Researcher: The target is a DUF1828 domain-containing protein from Companilactobacillus.

Target sequence: MTSIANDKKKRESKMDNDSYLTFPFEMGTLKEIKIRKIISGDQISLTDDGKVVRELILAGIGLNQVQECATKFGVDFDNQTLTITTDIDHVKMAKDKILQTMLLLATR

Starting minibinder sequence: MSIEEEVKEIVDALMKGEITADEAGEMVKDEDEKFLKAAVKELKKVLKRKDLTEKVRLALIYFLTPVANLMLELAERKKRQ

Structure prediction before any mutation:
Amino acid sequence: MTSIANDKKKRESKMDNDSYLTFPFEMGTLKEIKIRKIISGDQISLTDDGKVVRELILAGIGLNQVQECATKFGVDFDNQTLTITTDIDHVKMAKDKILQTMLLLATR
Amino acid sequence: MSIEEEVKEIVDALMKGEITADEAGEMVKDEDEKFLKAAVKELKKVLKRKDLTEKVRLALIYFLTPVANLMLELAERKKRQ
Repeated sequence: MTSIANDKKKRESKMDNDSYLTFPFEMGTLKEIKIRKIISGDQISLTDDGKVVRELILAGIGLNQVQECATKFGVDFDNQTLTITTDIDHVKMAKDKILQTMLLLATR
Repeated sequence: MSIEEEVKEIVDALMKGEITADEAGEMVKDEDEKFLKAAVKELKKVLKRKDLTEKVRLALIYFLTPVANLMLELAERKKRQ
């Protein structure tokens, strides 16, 4: 369960510089894109914490468009947040999928 | 030839199907951040075109993916310096 409502449980991990993948891309008001990496047991979740989705909505992208694109790349879209959960052997592929989702939507 | 012209040639070749997204990625793998930023700018511009087929649009996104990953790698390297 990696919902935004549980941010308190993950506050200690924000000190690790390896908790985020930072792309030096501007998107709307964001000066950079950050993808949060959350380790839970033998699974790894990559998420935008809803921040990229918020910028997309502000730019006029519909929630149905986000859902369709996320589904195409195998990324979960729930609570206006993009998340992909995988095991450690597929983290690189999962990173590419969530990034491709964001980039395709941002360039519409 | 300028950076912008080099980037445009790669993107044009990709759109025409003369090279694949993997080949385009290989062509830029050793380029610096200035080149990669120019590539992102050109790709964003081209991806807004209404006349793209889905095949061409996906090829452009598949090329943008390694460009974005290279920029991530460079940004992480800067933090360690």

Modeller: All structures and binding effects here are computed predictions, which would take experiments to confirm.

Researcher: The first round changes the binder with E42R and L72Q. E42, in helix 3, makes no steady target contact, while L72, in helix 4, rests against target L21, T22 and F23. If I order this variant, should I expect better or worse binding?

Modeller: Better; predicted binding improves greatly, making this the running best. R42 also lacks a steady contact, and Q72 keeps leucine's neighbours. The contacts don't explain the gain, and neither change can be credited alone.

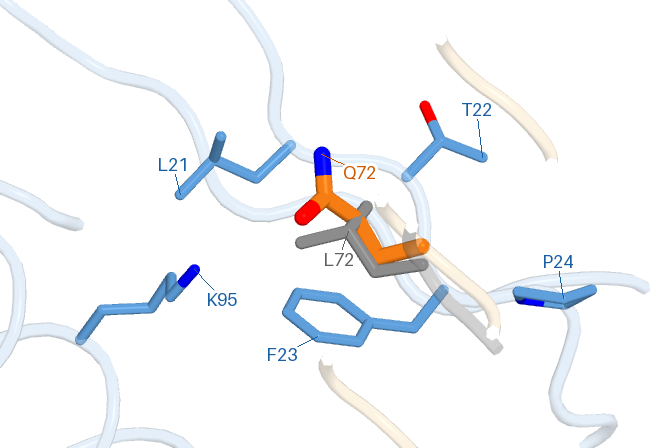
L72Q is shown near target L21, T22 and F23, with the old side chain gray, the new one orange and target residues blue. Each close-up shows one of several predicted models, with close polar atoms joined by dashes; a bond that most other predictions lack is treated as absent in the text.

Researcher: Binder L47, in helix 3, touches target T107, and binder A68, in helix 4, sits against target F23 and F25. Do L47I and A68S together make a better or a worse binder?

Modeller: A much worse binder, by prediction, so neither is kept. I47 still touches target T107, while S68 retains only target F25. A hydroxyl may suit that aromatic patch poorly, though either change could be responsible.

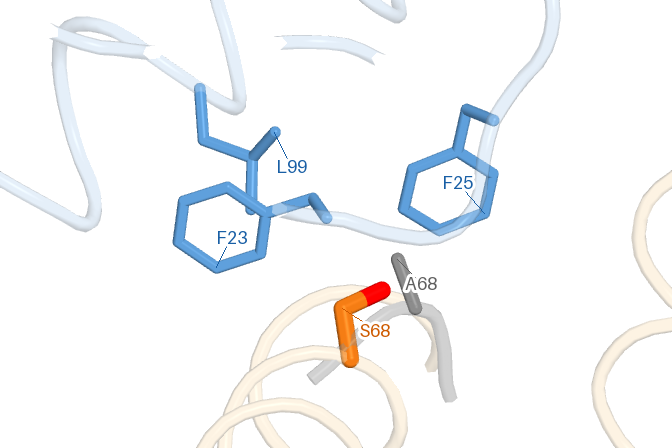
A68S is shown with target F23, F25 and L99.

Researcher: Binder N69, in helix 4, hydrogen-bonds to target D96. What is the expected outcome of N69I?

Modeller: Probably improved binding, and the change joins the running best. I69 lies against target K95 and D96, while binder K44 gains contacts with target P24 and F25, and binder R57 a hydrogen bond to target T107. Close packing by a branched side chain may be worth more than asparagine's bond.

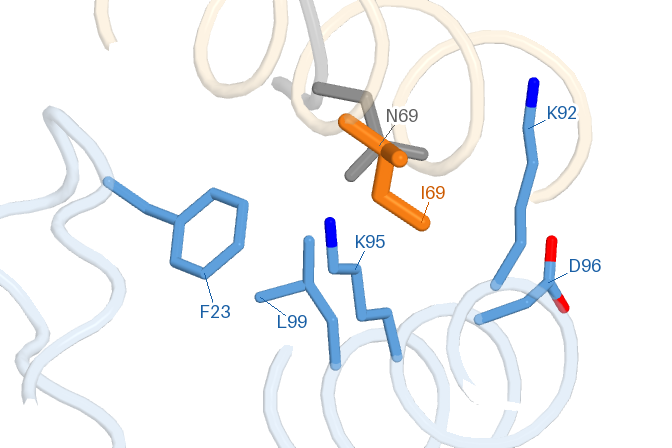
N69I is shown among target F23, K92, K95, D96 and L99.

Researcher: Binder E73, in helix 4, forms salt bridges with target K92 and K95. Does E73D damage the interface?

Modeller: No, predicted binding holds, though the running best keeps E73. The shorter aspartate bridges only to target K95, which suggests that retaining some charge pairing is enough.

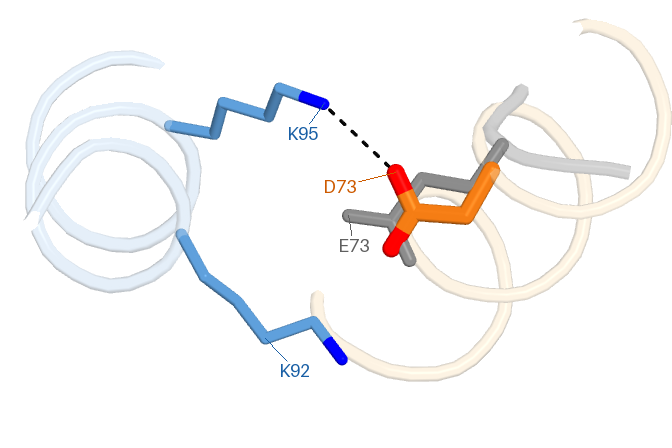
E73D is shown beside target K92 and K95.

Researcher: Further along helix 4, binder E76 forms a salt bridge with target K37. Does E76F retain, exceed or fall short of the running best's binding?

Modeller: It falls far short in the prediction. F76 finds no steady partner, and binder E73 loses its bridge to target K95. The likely cost is giving up charge pairing for a ring with nothing to settle against.

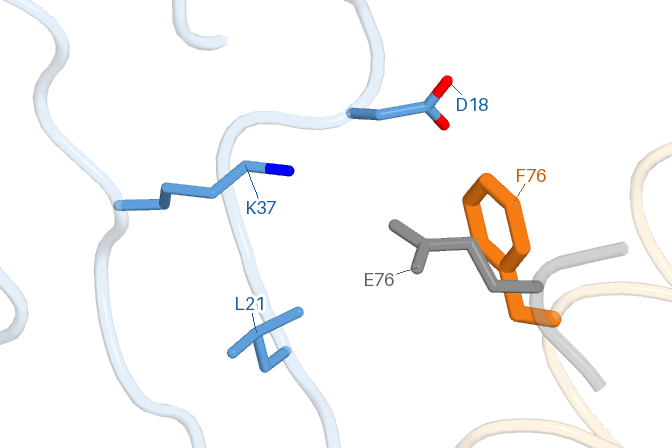
E76F is shown with target D18, L21 and K37.

Researcher: Binder M71, in helix 4, only grazes target P24. Suppose M71W were present. Would the binder be poorer?

Modeller: Yes, much poorer, as modelled. W71 makes fuller contact with target P24, so the contacts don't account for the loss. The bulky ring may be hard to accommodate.

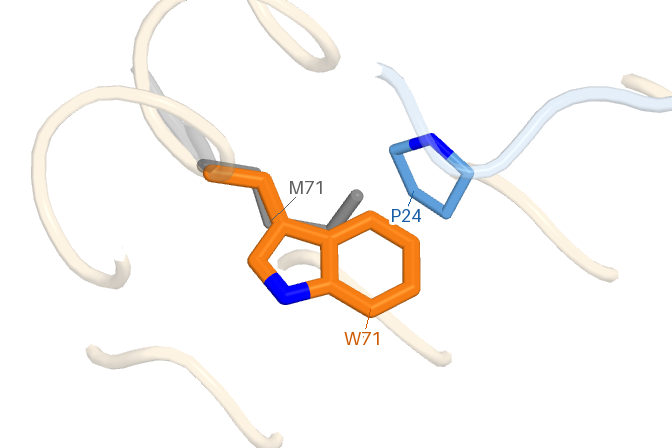
M71W is shown next to target P24.

Researcher: Binder V40, in helix 3, lightly brushes target P24 and F25. Before I order V40M, does it bind better or worse than the running best?

Modeller: Worse; predicted binding drops sharply. M40 touches those residues just as lightly, and binder A68 loses contact with target F25. The longer side chain may disturb the fit around this target loop.

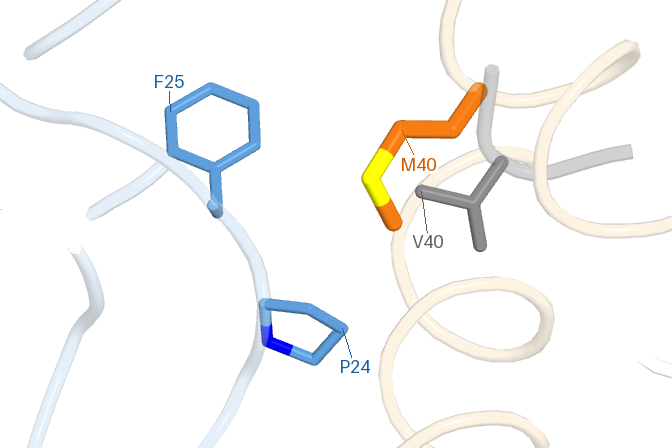
V40M is shown near target P24 and F25.

Researcher: Back at binder E73, which pairs with target K92 and K95, does E73S make a better or a worse binder?

Modeller: A far worse one, computationally. S73 has no steady target contact, and binder I69 loses its packing against target K95 and D96. Since aspartate is tolerated, the negative charge seems to be what matters.

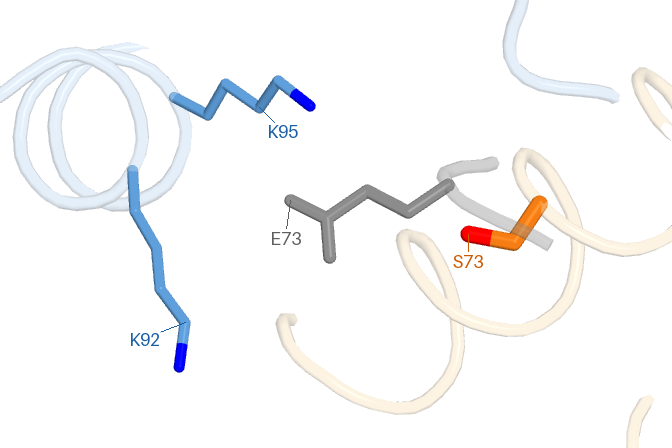
E73S is shown beside target K92 and K95.

Researcher: Binder I69 lies against target K95 and D96. What should I expect from I69D?

Modeller: Greatly diminished binding is expected. D69 forms salt bridges with target K92 and K95, but also sits close to the negatively charged target D96. Repulsion and lost packing probably outweigh the new bridges.

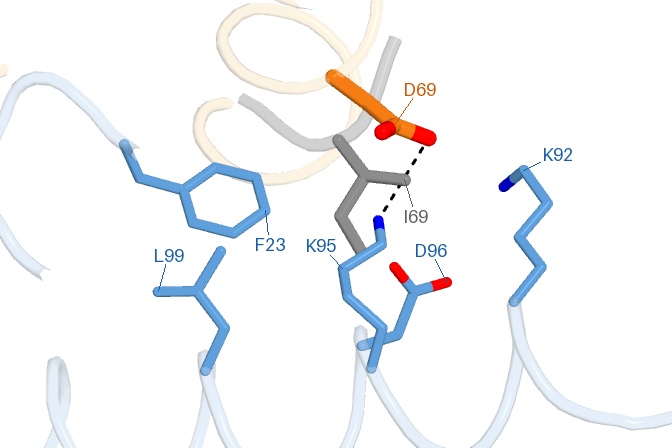
I69D is shown among target K92, K95 and D96.

Researcher: Binder R57, in helix 4, hydrogen-bonds to the target's L104 backbone and to T107, which it also leans on. Would R57Y harm the interface?

Modeller: Yes, predicted binding suffers badly. Y57 keeps those contacts and also touches target R108, so its own contacts don't explain the drop. Elsewhere, binder K44 loses its bond to the backbone of target P24, perhaps reflecting a shifted fit.

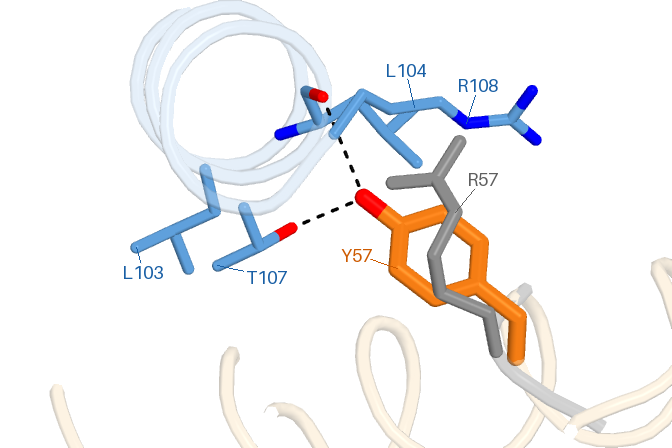
R57Y is shown with target L104, T107 and R108.

Researcher: I69E puts a longer acid where binder I69 meets target K95 and D96. Does it match, exceed or fall short of the running best?

Modeller: Its computed binding falls far short. Like aspartate, E69 bridges to target K92 and K95 but lies near target D96. The extra length apparently offers no escape from the repulsion.

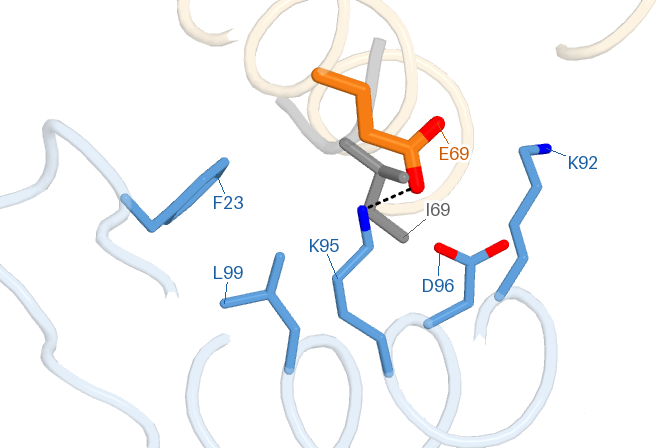
I69E is shown among target K92, K95 and D96.

Researcher: Suppose R57L replaced the binder arginine that bonds to target L104 and T107. Would that give a poorer binder?

Modeller: Yes, a poorer one is predicted. L57 rests against target L104, but its side chain cannot hydrogen-bond. Tyrosine keeps the bonds and fares worse still, so arginine's charge or flexibility may also count.

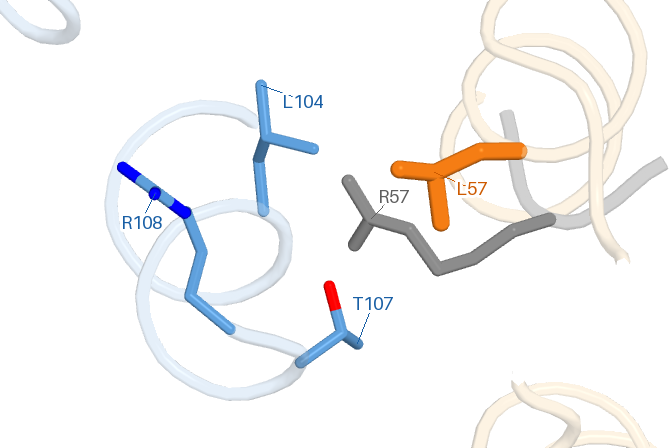
R57L is shown with target L104, T107 and R108.

Researcher: Binder L70, in helix 4, makes only glancing contact with target K92. If I order L70T, should it bind better or worse?

Modeller: Better; predicted binding improves, and L70T enters the running best. T70 still just skims target K92, but binder L58, I61 and Y62 gain packing against target L104, Q100 and F73, respectively. The benefit may come indirectly, from how the helix settles.

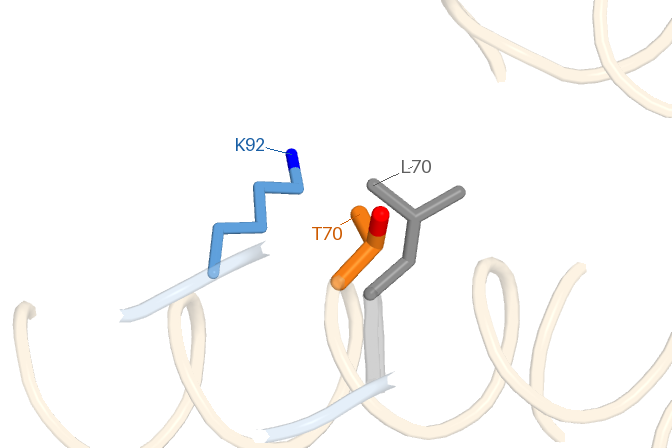
L70T is shown near target K92.

Researcher: Binder T65, in helix 4, hydrogen-bonds to target D96 and Q100 and nestles against target L99 and Q100. How would you assess T65Y, better or worse?

Modeller: A much worse binder, by prediction. No reliable bound arrangement emerges, so I can't describe new contacts. Tyrosine is plausibly too large for the space threonine fills.

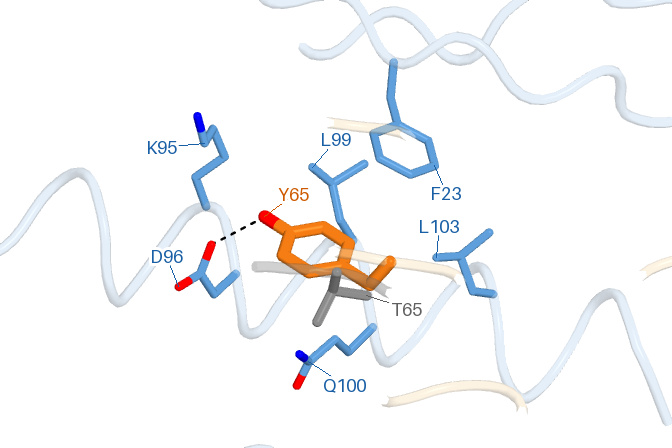
T65Y is shown with target D96, L99 and Q100.

Researcher: In helix 4, binder L58 contacts target L104, and binder P66 grazes target D96. What is the expected outcome of L58A with P66L?

Modeller: Probably much weaker binding. Neither new residue touches the target steadily, and binder K44 loses its bonds to target P24 and E26. Lost leucine packing or a helix reshaped without proline could be responsible; this round can't separate them.

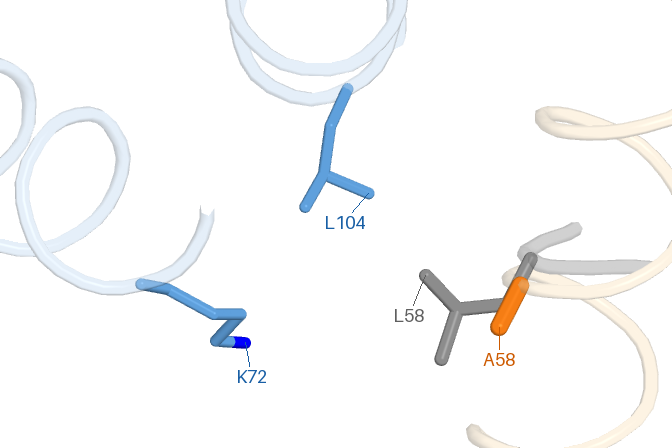
L58A is shown with target K72 and L104.

Researcher: In the running best, binder I69 now touches target F23, K92, K95, D96 and L99. Does I69E damage the interface with L70T present?

Modeller: Yes, modelled binding suffers heavily. E69 touches and bridges to target K95 but gives up the wider packing, and it again brings a negative charge near target D96, probably at the same cost as before.

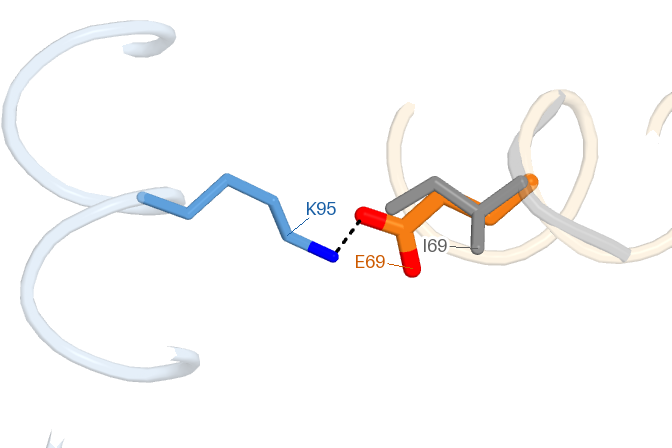
I69E is shown beside target K95, with the old binder laid onto the new pose.

Researcher: At that same site, does I69T retain, exceed or fall short of the running best's binding?

Modeller: It is predicted to retain it, and I69 stays. T69 touches target F23, K92, K95 and D96, hydrogen-bonding to K92 and D96. Threonine and isoleucine both branch at the beta carbon, suggesting that shape matters more here than being strictly nonpolar.

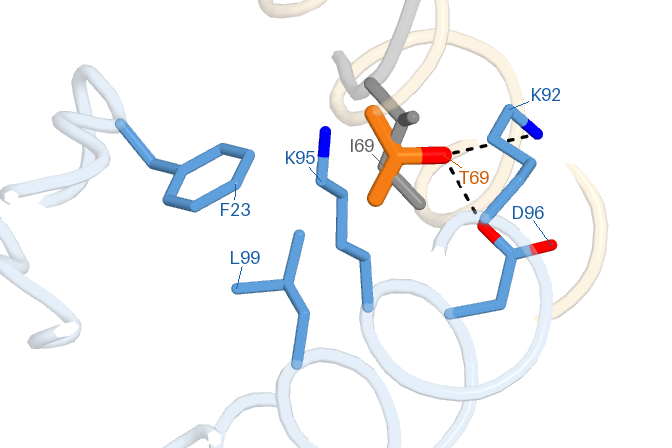
I69T is shown among target F23, K92, K95 and D96.

Researcher: Suppose I69N restored the starting residue in place of that broadly packed isoleucine. Would the binder be poorer?

Modeller: Yes, far poorer in the prediction. N69 hydrogen-bonds to target D96 but loses the packing. That fits the idea that this site rewards a beta-branched shape over a hydrogen bond alone.

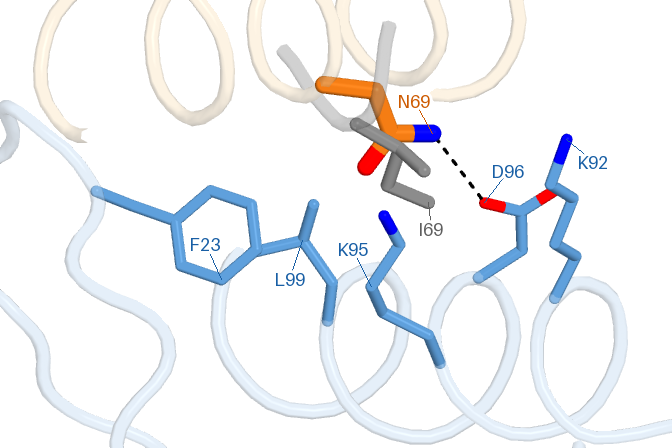
I69N is shown among target F23, K95, D96 and L99.

Researcher: Binder L64, in helix 4, lies against target F25 and L103. Were I to order L64R, would it bind better or worse?

Modeller: Worse; predicted binding drops steeply, and the variant can't be placed on the target with confidence. A long, charged side chain probably suits this hydrophobic patch poorly.

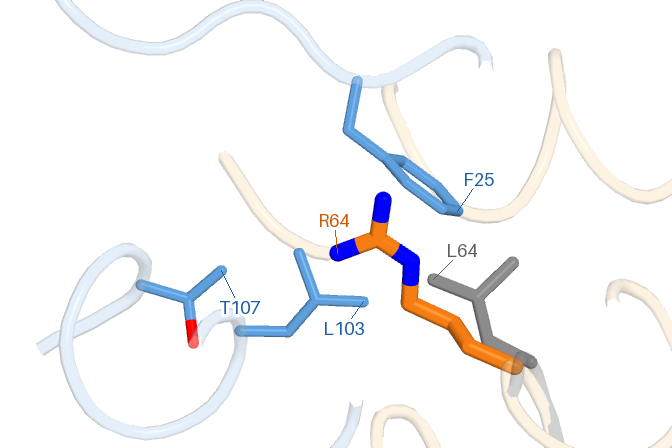
L64R is shown near target F25, L103 and T107, with the variant laid onto the earlier design's pose.

Researcher: Which design is best overall?

Modeller: The one carrying E42R, N69I, L70T and L72Q. It is predicted to bind far better than the start, with a confidently modelled interface.

Final sequence: MSIEEEVKEIVDALMKGEITADEAGEMVKDEDEKFLKAAVKRLKKVLKRKDLTEKVRLALIYFLTPVAITMQELAERKKRQ

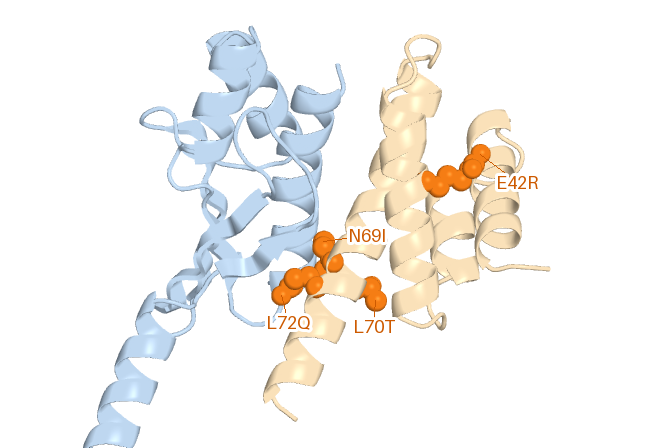
The final complex is shown with the target pale blue, the binder pale orange and side chains that differ from the start as orange spheres.

Researcher: What does this target want from a binder?

Modeller: The predictions favor an interface carried by helix 4. Binder L58, I61, Y62, L64 and A68 present a largely hydrophobic face to target F25, F73, Q100, L103 and L104. They favor arginine at binder position 57, a compact hydrogen-bonding threonine at 65, beta-branched isoleucine or threonine at 69, and an acid at 73 facing the target's lysines. Threonine is preferred to leucine at 70, and glutamate to phenylalanine at 76. Binder K44 holds the target's P24 to E26 loop, and binder Q72 meets target L21, F23 and K95, though neither is tested alone.

The predictions argue against an acid or asparagine at binder position 69, arginine at 64, removing the charge at 73, and added bulk at 40, 65 or 71.